Side-chain swaps in a nanobody against a mycobacterial DUF732 domain

The site on this Mycobacterium DUF732 domain-containing protein poses a problem of mixed chemistry. It is largely helical, with acidic, basic, neutral polar and hydrophobic side chains close together, and a binder must cover it while compensating the polar groups for the water they lose. All structures and binding outcomes described here are computed, and none is measured.

Target sequence: MMMKIPAAAVLAAAMLSLGLPAPARASCSSLSDSSCTHAELTYLQILQQHGFDVSGKNAGNDIDVGKSTCADSASGGDITPAARNLWQSNNGKITMSQAVIIAQAARVWLCKGG

Starting nanobody: DVQLVESGGGLVQPGGSLRLSCAASGRTFGGRIMGWFRQAPGKAREFVVAIGYFGHTEDAVSLEGRFTISRDNAKNTVYLQINSLRPEDTAVYYCASRGRGLGLTMENEDAYDYWGQGTLVTVSS

Predicted structure:
Amino acid sequence: MMMKIPAAAVLAAAMLSLGLPAPARASCSSLSDSSCTHAELTYLQILQQHGFDVSGKNAGNDIDVGKSTCADSASGGDITPAARNLWQSNNGKITMSQAVIIAQAARVWLCKGG
Amino acid sequence: DVQLVESGGGLVQPGGSLRLSCAASGRTFGGRIMGWFRQAPGKAREFVVAIGYFGHTEDAVSLEGRFTISRDNAKNTVYLQINSLRPEDTAVYYCASRGRGLGLTMENEDAYDYWGQGTLVTVSS
């Protein structure tokens, strides 16, 4: 019996466990973009359900911003530091409730290889 | 010390290429969006290109993809590769840093709160 494992999947897993950056790929640009991972699509769908603009370049920026909150949420179950830092960075353009939604969604789906 | 320091400017020929660097600190770099702006003599400063901490980029459509940004997060450094240089690219190029923003494109100059002194790029015949 032969097991076939795609080389790309093995390489990506090895790079993540060694702390190396993932291989370059096309940017996730919309909910219908075939280059988006399941985790990225789920994150964007949660944001869209809460009224955030996930269209066009906003999708890529929203993912990048979400990932940037991961360091602030790494200390355990309290999301407040990550949400507060995001809220403060947006100069009143989002509410604290919206910042919590983003930080929570990112922690579940974008942080730690979700 | 929270400075952005550009380098790599100089005199180049039309059609040439140039790579600018921007040295940042942890306060101006980590988790932040980094951008390049330019100001030609007698003109308003304009957006060139920006990059998020995890690699999302936005560029000015009018520059036709001739400007490529990259970042090295381990070295707190941002780069601007300028290809196919034209005389109208002559300007002071500024590195800038901004906080994380949602619902805004990266080109919004008013969102950038740290700025370098600039580096001059001169394109001559």

Both chains are numbered sequentially, without an antibody numbering scheme. The nanobody initially meets the target through its CDR2 and CDR3 loops. Each mutant is made from, and compared with, the parent sequence, meaning the best design so far.

1. The first swap is L to E at binder position 102, in CDR3. The leucine packs against target D62, V65, L86 and I102, and its backbone hydrogen-bonds to N90. Once this swap is adopted, the binder is predicted to bind more loosely, and the parent stays. The mutant cannot be placed reliably on the target. A carboxylate is probably costly among hydrophobic side chains and beside the negative charge of D62.

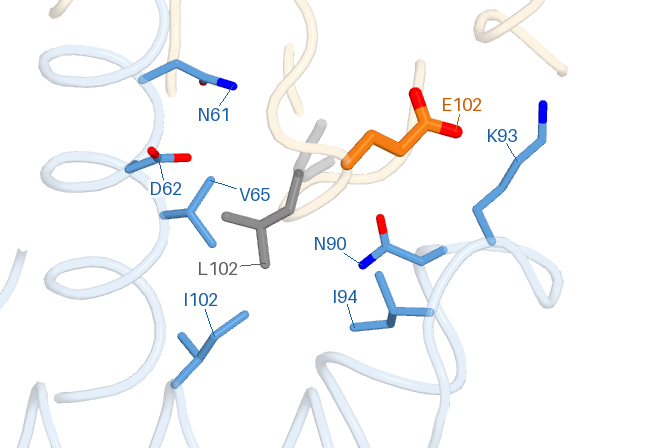
L to E at binder position 102 near target D62, V65 and I102, with the old side chain gray, the new one orange and target residues blue. The close-ups each come from a single predicted structure, whose polar contacts are dashed; the text goes by what most predictions agree on, which may be fewer bonds.

2. The same leucine, lying against target D62, V65, L86 and I102, is changed from L to I at position 102. With this swap engineered in, the target is expected to find the binder a tighter partner, and the mutant becomes the parent sequence. Isoleucine gives up target L86 and N90 but reaches L47 and F52. Binder R100 gains contacts with target L86 and S89 while losing its salt bridge to D72. Branching nearer the backbone seems to fit this hydrophobic pocket better.

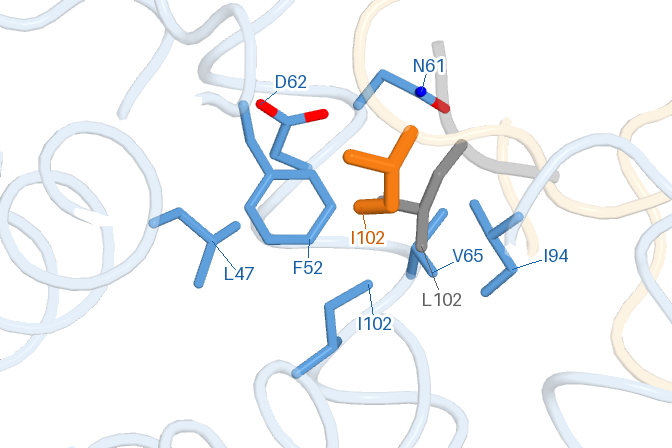
L to I at binder position 102, with target L47, F52, V65 and I102.

3. Next is G to S at position 103, where the binder backbone hydrogen-bonds to target D62. If this swap is made, predicted binding is comparable, so the parent stands. Serine keeps that bond, touches target D53 and hydrogen-bonds to its backbone. These additions may merely repay the cost of desolvating a hydroxyl.

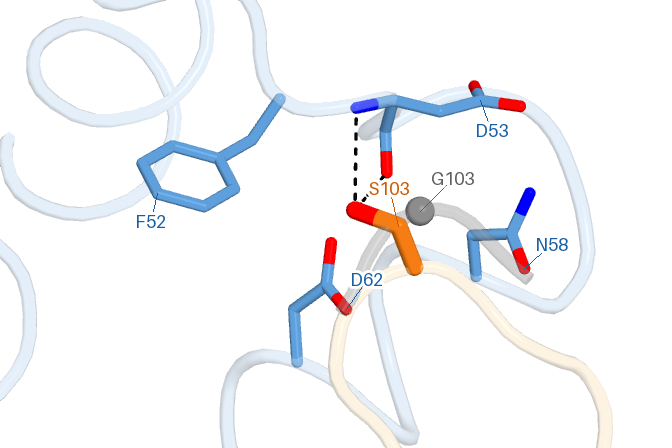
G to S at binder position 103, with target D53 and D62.

4. This mutant combines G to R at position 31, in CDR1, with L to T at position 104, in CDR3. The glycine has no persistent target contact, and the leucine bonds through its backbone to target N61. With both swaps, predicted affinity increases greatly, and both are carried forward. R31 forms a salt bridge with target D72 and a hydrogen bond to the S68 backbone, while T104 keeps the N61 bond. Binder Y53, R100 and G103 gain contacts with target S68, N85 and N58 respectively, and binder E58 leaves target K57. Pairing D72 with a positive charge again is a plausible reason, but neither swap is tested alone.

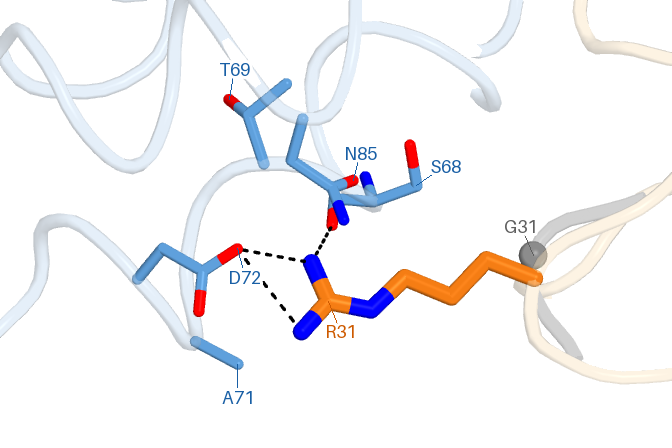
G to R at binder position 31, with target S68 and D72.

5. The swap is R to M at position 100, in CDR3. The arginine packs on target V65 and L86 and hydrogen-bonds to S68 and N85, while its backbone bonds to S89 and N90. When binding is computed, the mutant binds far less strongly than the parent, which is retained. Methionine packs on V65, L86 and S89 and keeps the N90 bond, but the bonds to S68 and N85 disappear, and binder Y53 loses touch with S68. Hydrophobic contact apparently cannot replace the guanidinium group's hydrogen bonds.

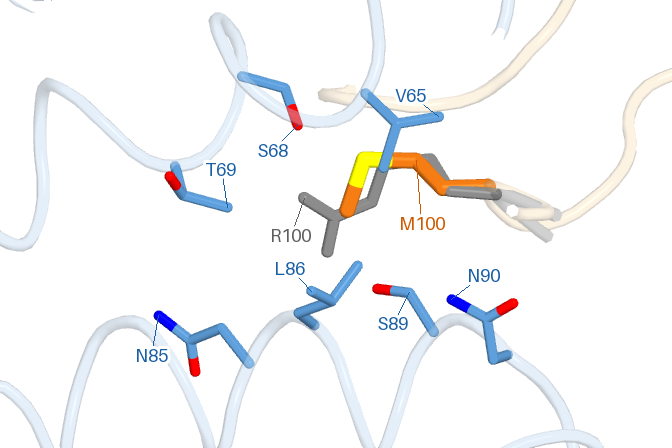
R to M at binder position 100, with target V65, S68, N85 and L86.

6. In CDR2, the swap is F to A at position 54. The phenylalanine rests on target K67 and S68, with its backbone bonded to D64. Once alanine is adopted, the binder is modelled as binding more tightly, and this mutant becomes the parent. A54 keeps the backbone bond and packs on D64 and K67. Binder H56 loses a bond to the target N61 backbone, and binder R100 leaves target V65. The contacts do not readily explain the gain, though a bulky ring may sit awkwardly on this polar surface.

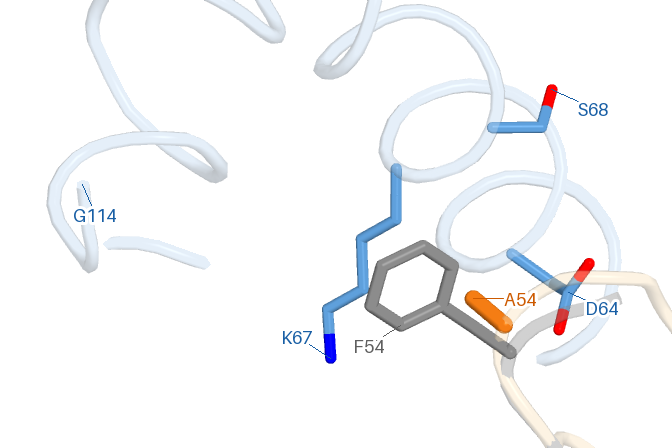
F to A at binder position 54, with target D64, K67 and S68.

7. A to R at position 54 is paired with I to W at position 102. The alanine touches target D64 and K67, and the isoleucine contacts target L47, F52, D62, V65 and I102. The target is predicted to find this mutant a looser partner, and neither swap is kept. R54 retains the D64 backbone bond and lies against K67 and S68, while W102 reaches target Y43 and I94 but loses V65. Arginine may be repelled by K67, or tryptophan may overfill the pocket; the two effects cannot be separated here.

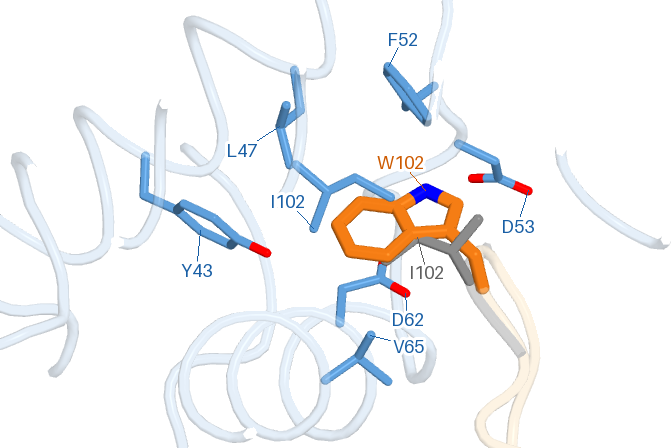
I to W at binder position 102, with target Y43, L47, F52 and V65.

8. H to Y at position 56 accompanies G to L at position 101. The histidine packs on target G60, N61 and D64 and bonds to D64 through its backbone; the glycine backbone bonds to N61. If both swaps are made, binding is likely to be comparable, and the parent is unchanged. The old contacts persist, Y56 adds target S27, and L101 adds target K93. Binder R32, R100 and T105 also gain contacts, so a longer list of contacts need not mean better predicted binding.

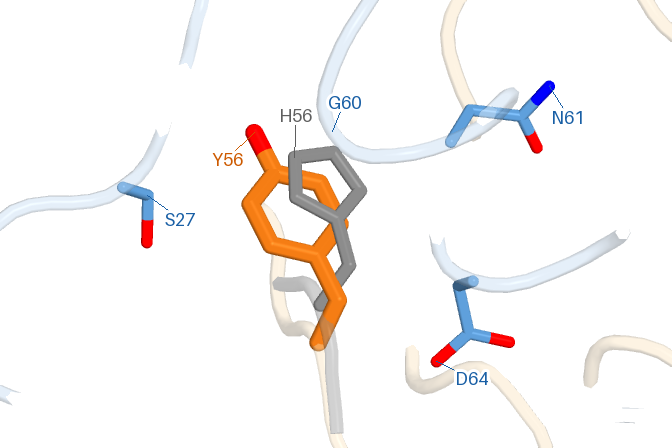
H to Y at binder position 56, with target S27, G60, N61 and D64.

9. H to Y at position 56 is now made alone, replacing the ring that lies on target G60, N61 and D64. Affinity will probably stay put, and histidine is retained. Tyrosine again preserves these contacts and extends to target S27. Either ring seems to cover this stretch of helix adequately.

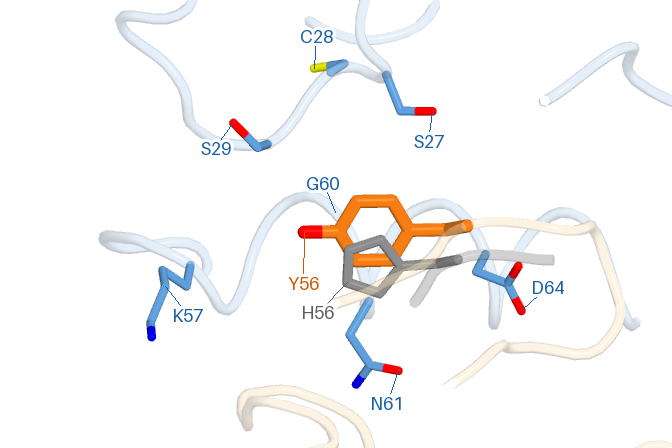
H to Y at binder position 56 as a single swap, with target S27, G60, N61 and D64.

10. This mutant carries G to D at position 103 and M to L at position 106. The glycine backbone bonds to target N58 and D62, and the methionine packs on N61. In the prediction, the mutant binds about as strongly as the parent, which stays. L106 still touches N61. D103 keeps the backbone bonds, packs on target F52 and D53 and bonds to the D53 backbone, but brings its charge near D62. Binder I102 also loses target L47. Gains and penalties may cancel.

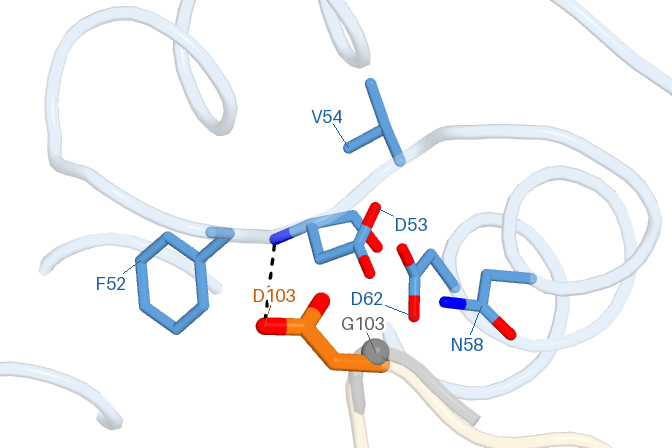
G to D at binder position 103, with target F52, D53, N58 and D62.

11. R to M at position 100 returns, now in the parent containing A54. Here the arginine hydrogen-bonds to target S68, N85 and S89 and packs on L86. Once methionine is in place, the binder is predicted to bind more loosely, and arginine stays. M100 touches S68 and makes backbone bonds to S89 and N90, but its side chain forms no hydrogen bonds. As in mutant 5, that loss is the likely cause, although the drop is smaller.

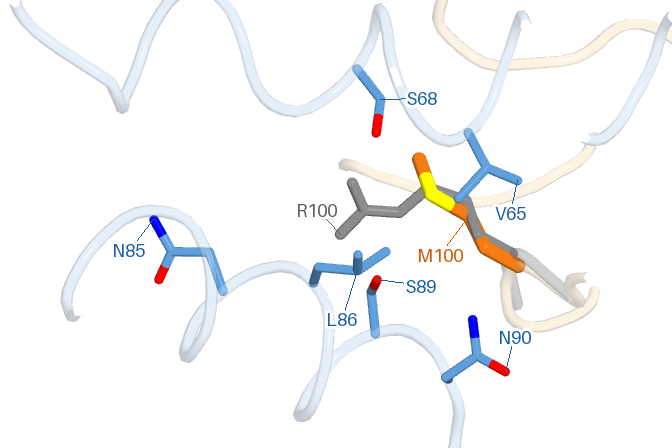
R to M at binder position 100, with target S68, N85, S89 and N90.

12. G to L at position 101 is made alone, where the binder backbone bonds to target N61. The target is expected to find this an essentially unchanged partner, so glycine remains. Leucine keeps the bond and touches target N90; binder R100 regains target V65, while binder H56 stops packing on N61. The backbone appears to matter more here than the side chain.

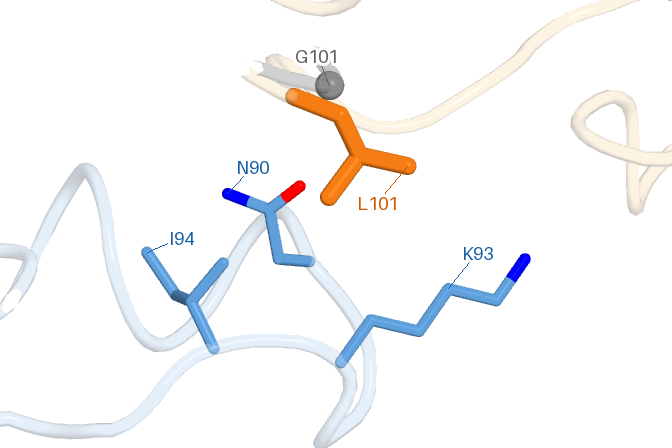
G to L at binder position 101, with target N90, K93 and I94.

13. The swap is N to P at position 108, a CDR3 residue with no lasting target contact. If it is made, binding is likely to be similar, and the parent is kept. Proline also stays clear of the target, though binder R100 picks up target V65. Any stiffening of the loop seems to bring no net benefit.

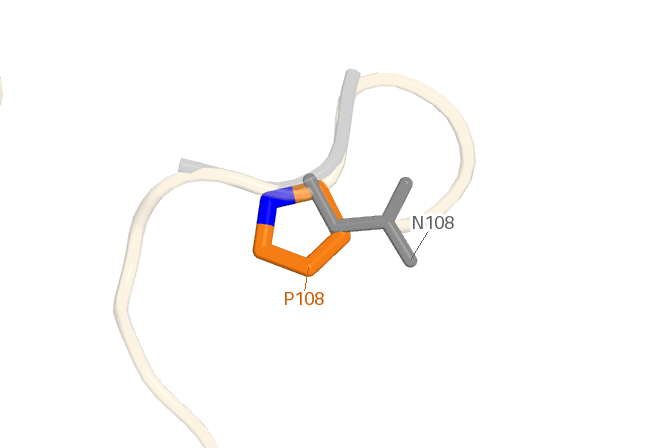
N to P at binder position 108, with no target residue near enough to be drawn.

14. A to N at position 54 replaces the methyl group lying against target D64 and K67. Predicted affinity holds about level, and alanine stays. Asparagine keeps the D64 backbone bond and the K67 contact, and its side chain bonds to the main chain of D64. Binder H56 and R100 also add contacts. A modest polar group evidently suits this surface about as well as a methyl.

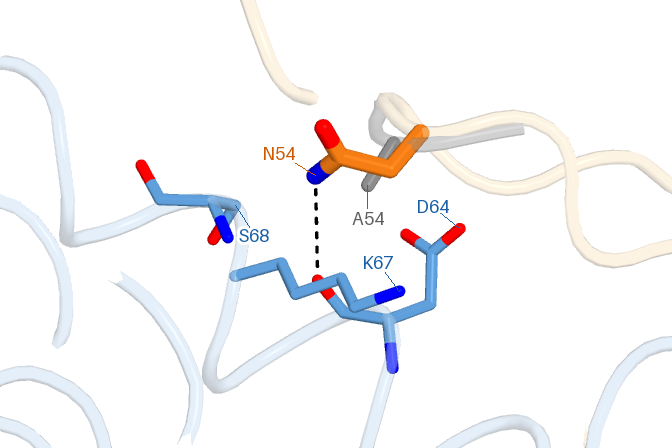
A to N at binder position 54, with target D64, K67 and S68.

15. G to S at position 55 alters another CDR2 residue whose backbone bonds to target D64. The mutant is computed to bind about as strongly as the parent, which is retained. Serine preserves the bond and adds no contact of its own, while binder R100 touches target V65. The hydroxyl appears to be simply tolerated.

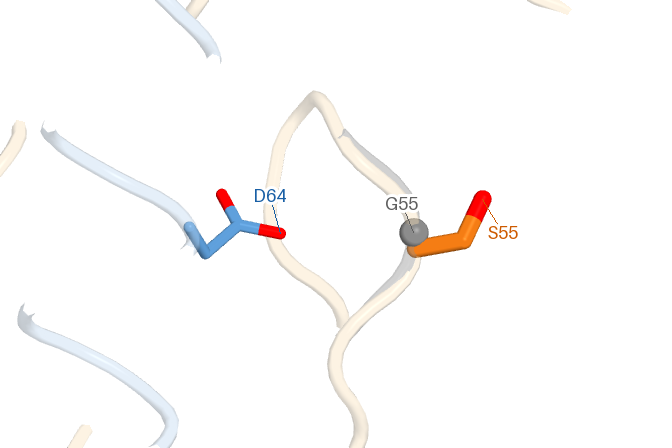
G to S at binder position 55, with target D64.

16. G to S at position 52 is combined with R to K at position 100. The glycine only grazes target D64, whereas the arginine bonds to target S68, N85 and S89 and packs on L86. Once both swaps are adopted, the binder is predicted to bind far more loosely, and the parent stands. No dependable bound arrangement emerges. Lysine keeps the charge but may not reproduce arginine's spread of hydrogen bonds, and serine may crowd CDR2; either or both could be responsible.

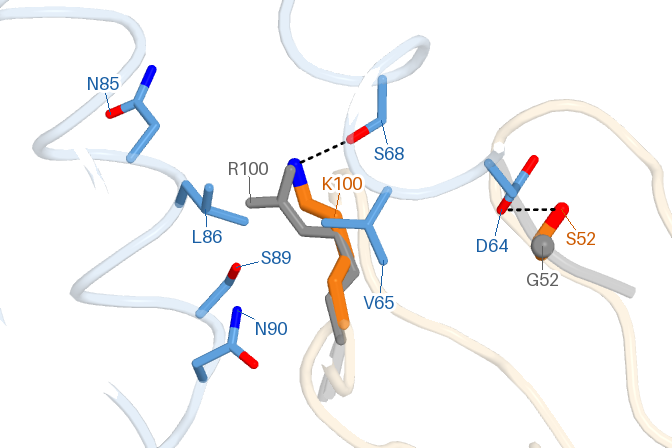
R to K at binder position 100 and G to S at 52, with target D64, S68, N85 and S89.

The best design is mutant 6, which differs from the start by G to R at position 31, F to A at 54, L to I at 102 and L to T at 104. Its interface is modelled with confidence, and its predicted binding is far better than the starting nanobody's.

Final sequence: DVQLVESGGGLVQPGGSLRLSCAASGRTFGRRIMGWFRQAPGKAREFVVAIGYAGHTEDAVSLEGRFTISRDNAKNTVYLQINSLRPEDTAVYYCASRGRGIGTTMENEDAYDYWGQGTLVTVSS

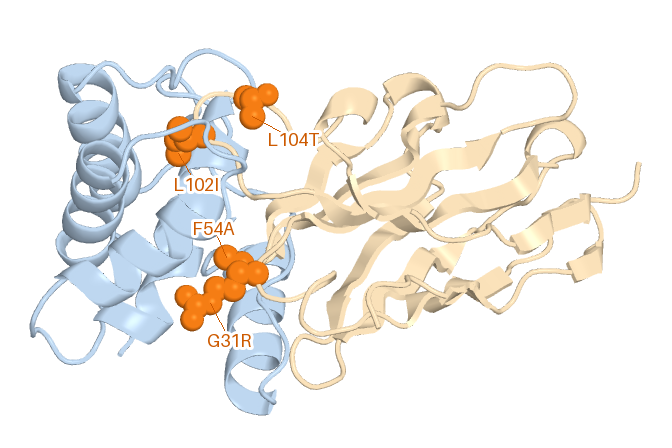
The final complex, with the target pale blue, the binder pale orange and the side chains that differ from the start as orange spheres.

Against this target, the predictions favor a medium-sized, branched hydrophobe at binder position 102, preferably isoleucine, in the pocket formed by target L47, F52, V65 and I102. They favor arginine at binder position 100, hydrogen-bonding to target S68, N85 and S89. Arginine at binder position 31, facing target D72, is favored together with threonine at 104, although their separate shares are unknown.

Much of the remaining interface uses the binder's backbone: positions 53 to 56 bond to target D64, and 101 and 103 to 105 bond to target N58, N61 and D62. Alanine or asparagine suits binder position 54, while the swaps tried at 55, 56, 101, 103, 106 and 108 change little. The predictions argue against an acid at 102, methionine at 100 and phenylalanine at 54, and, as pairs, against arginine at 54 with tryptophan at 102 and serine at 52 with lysine at 100.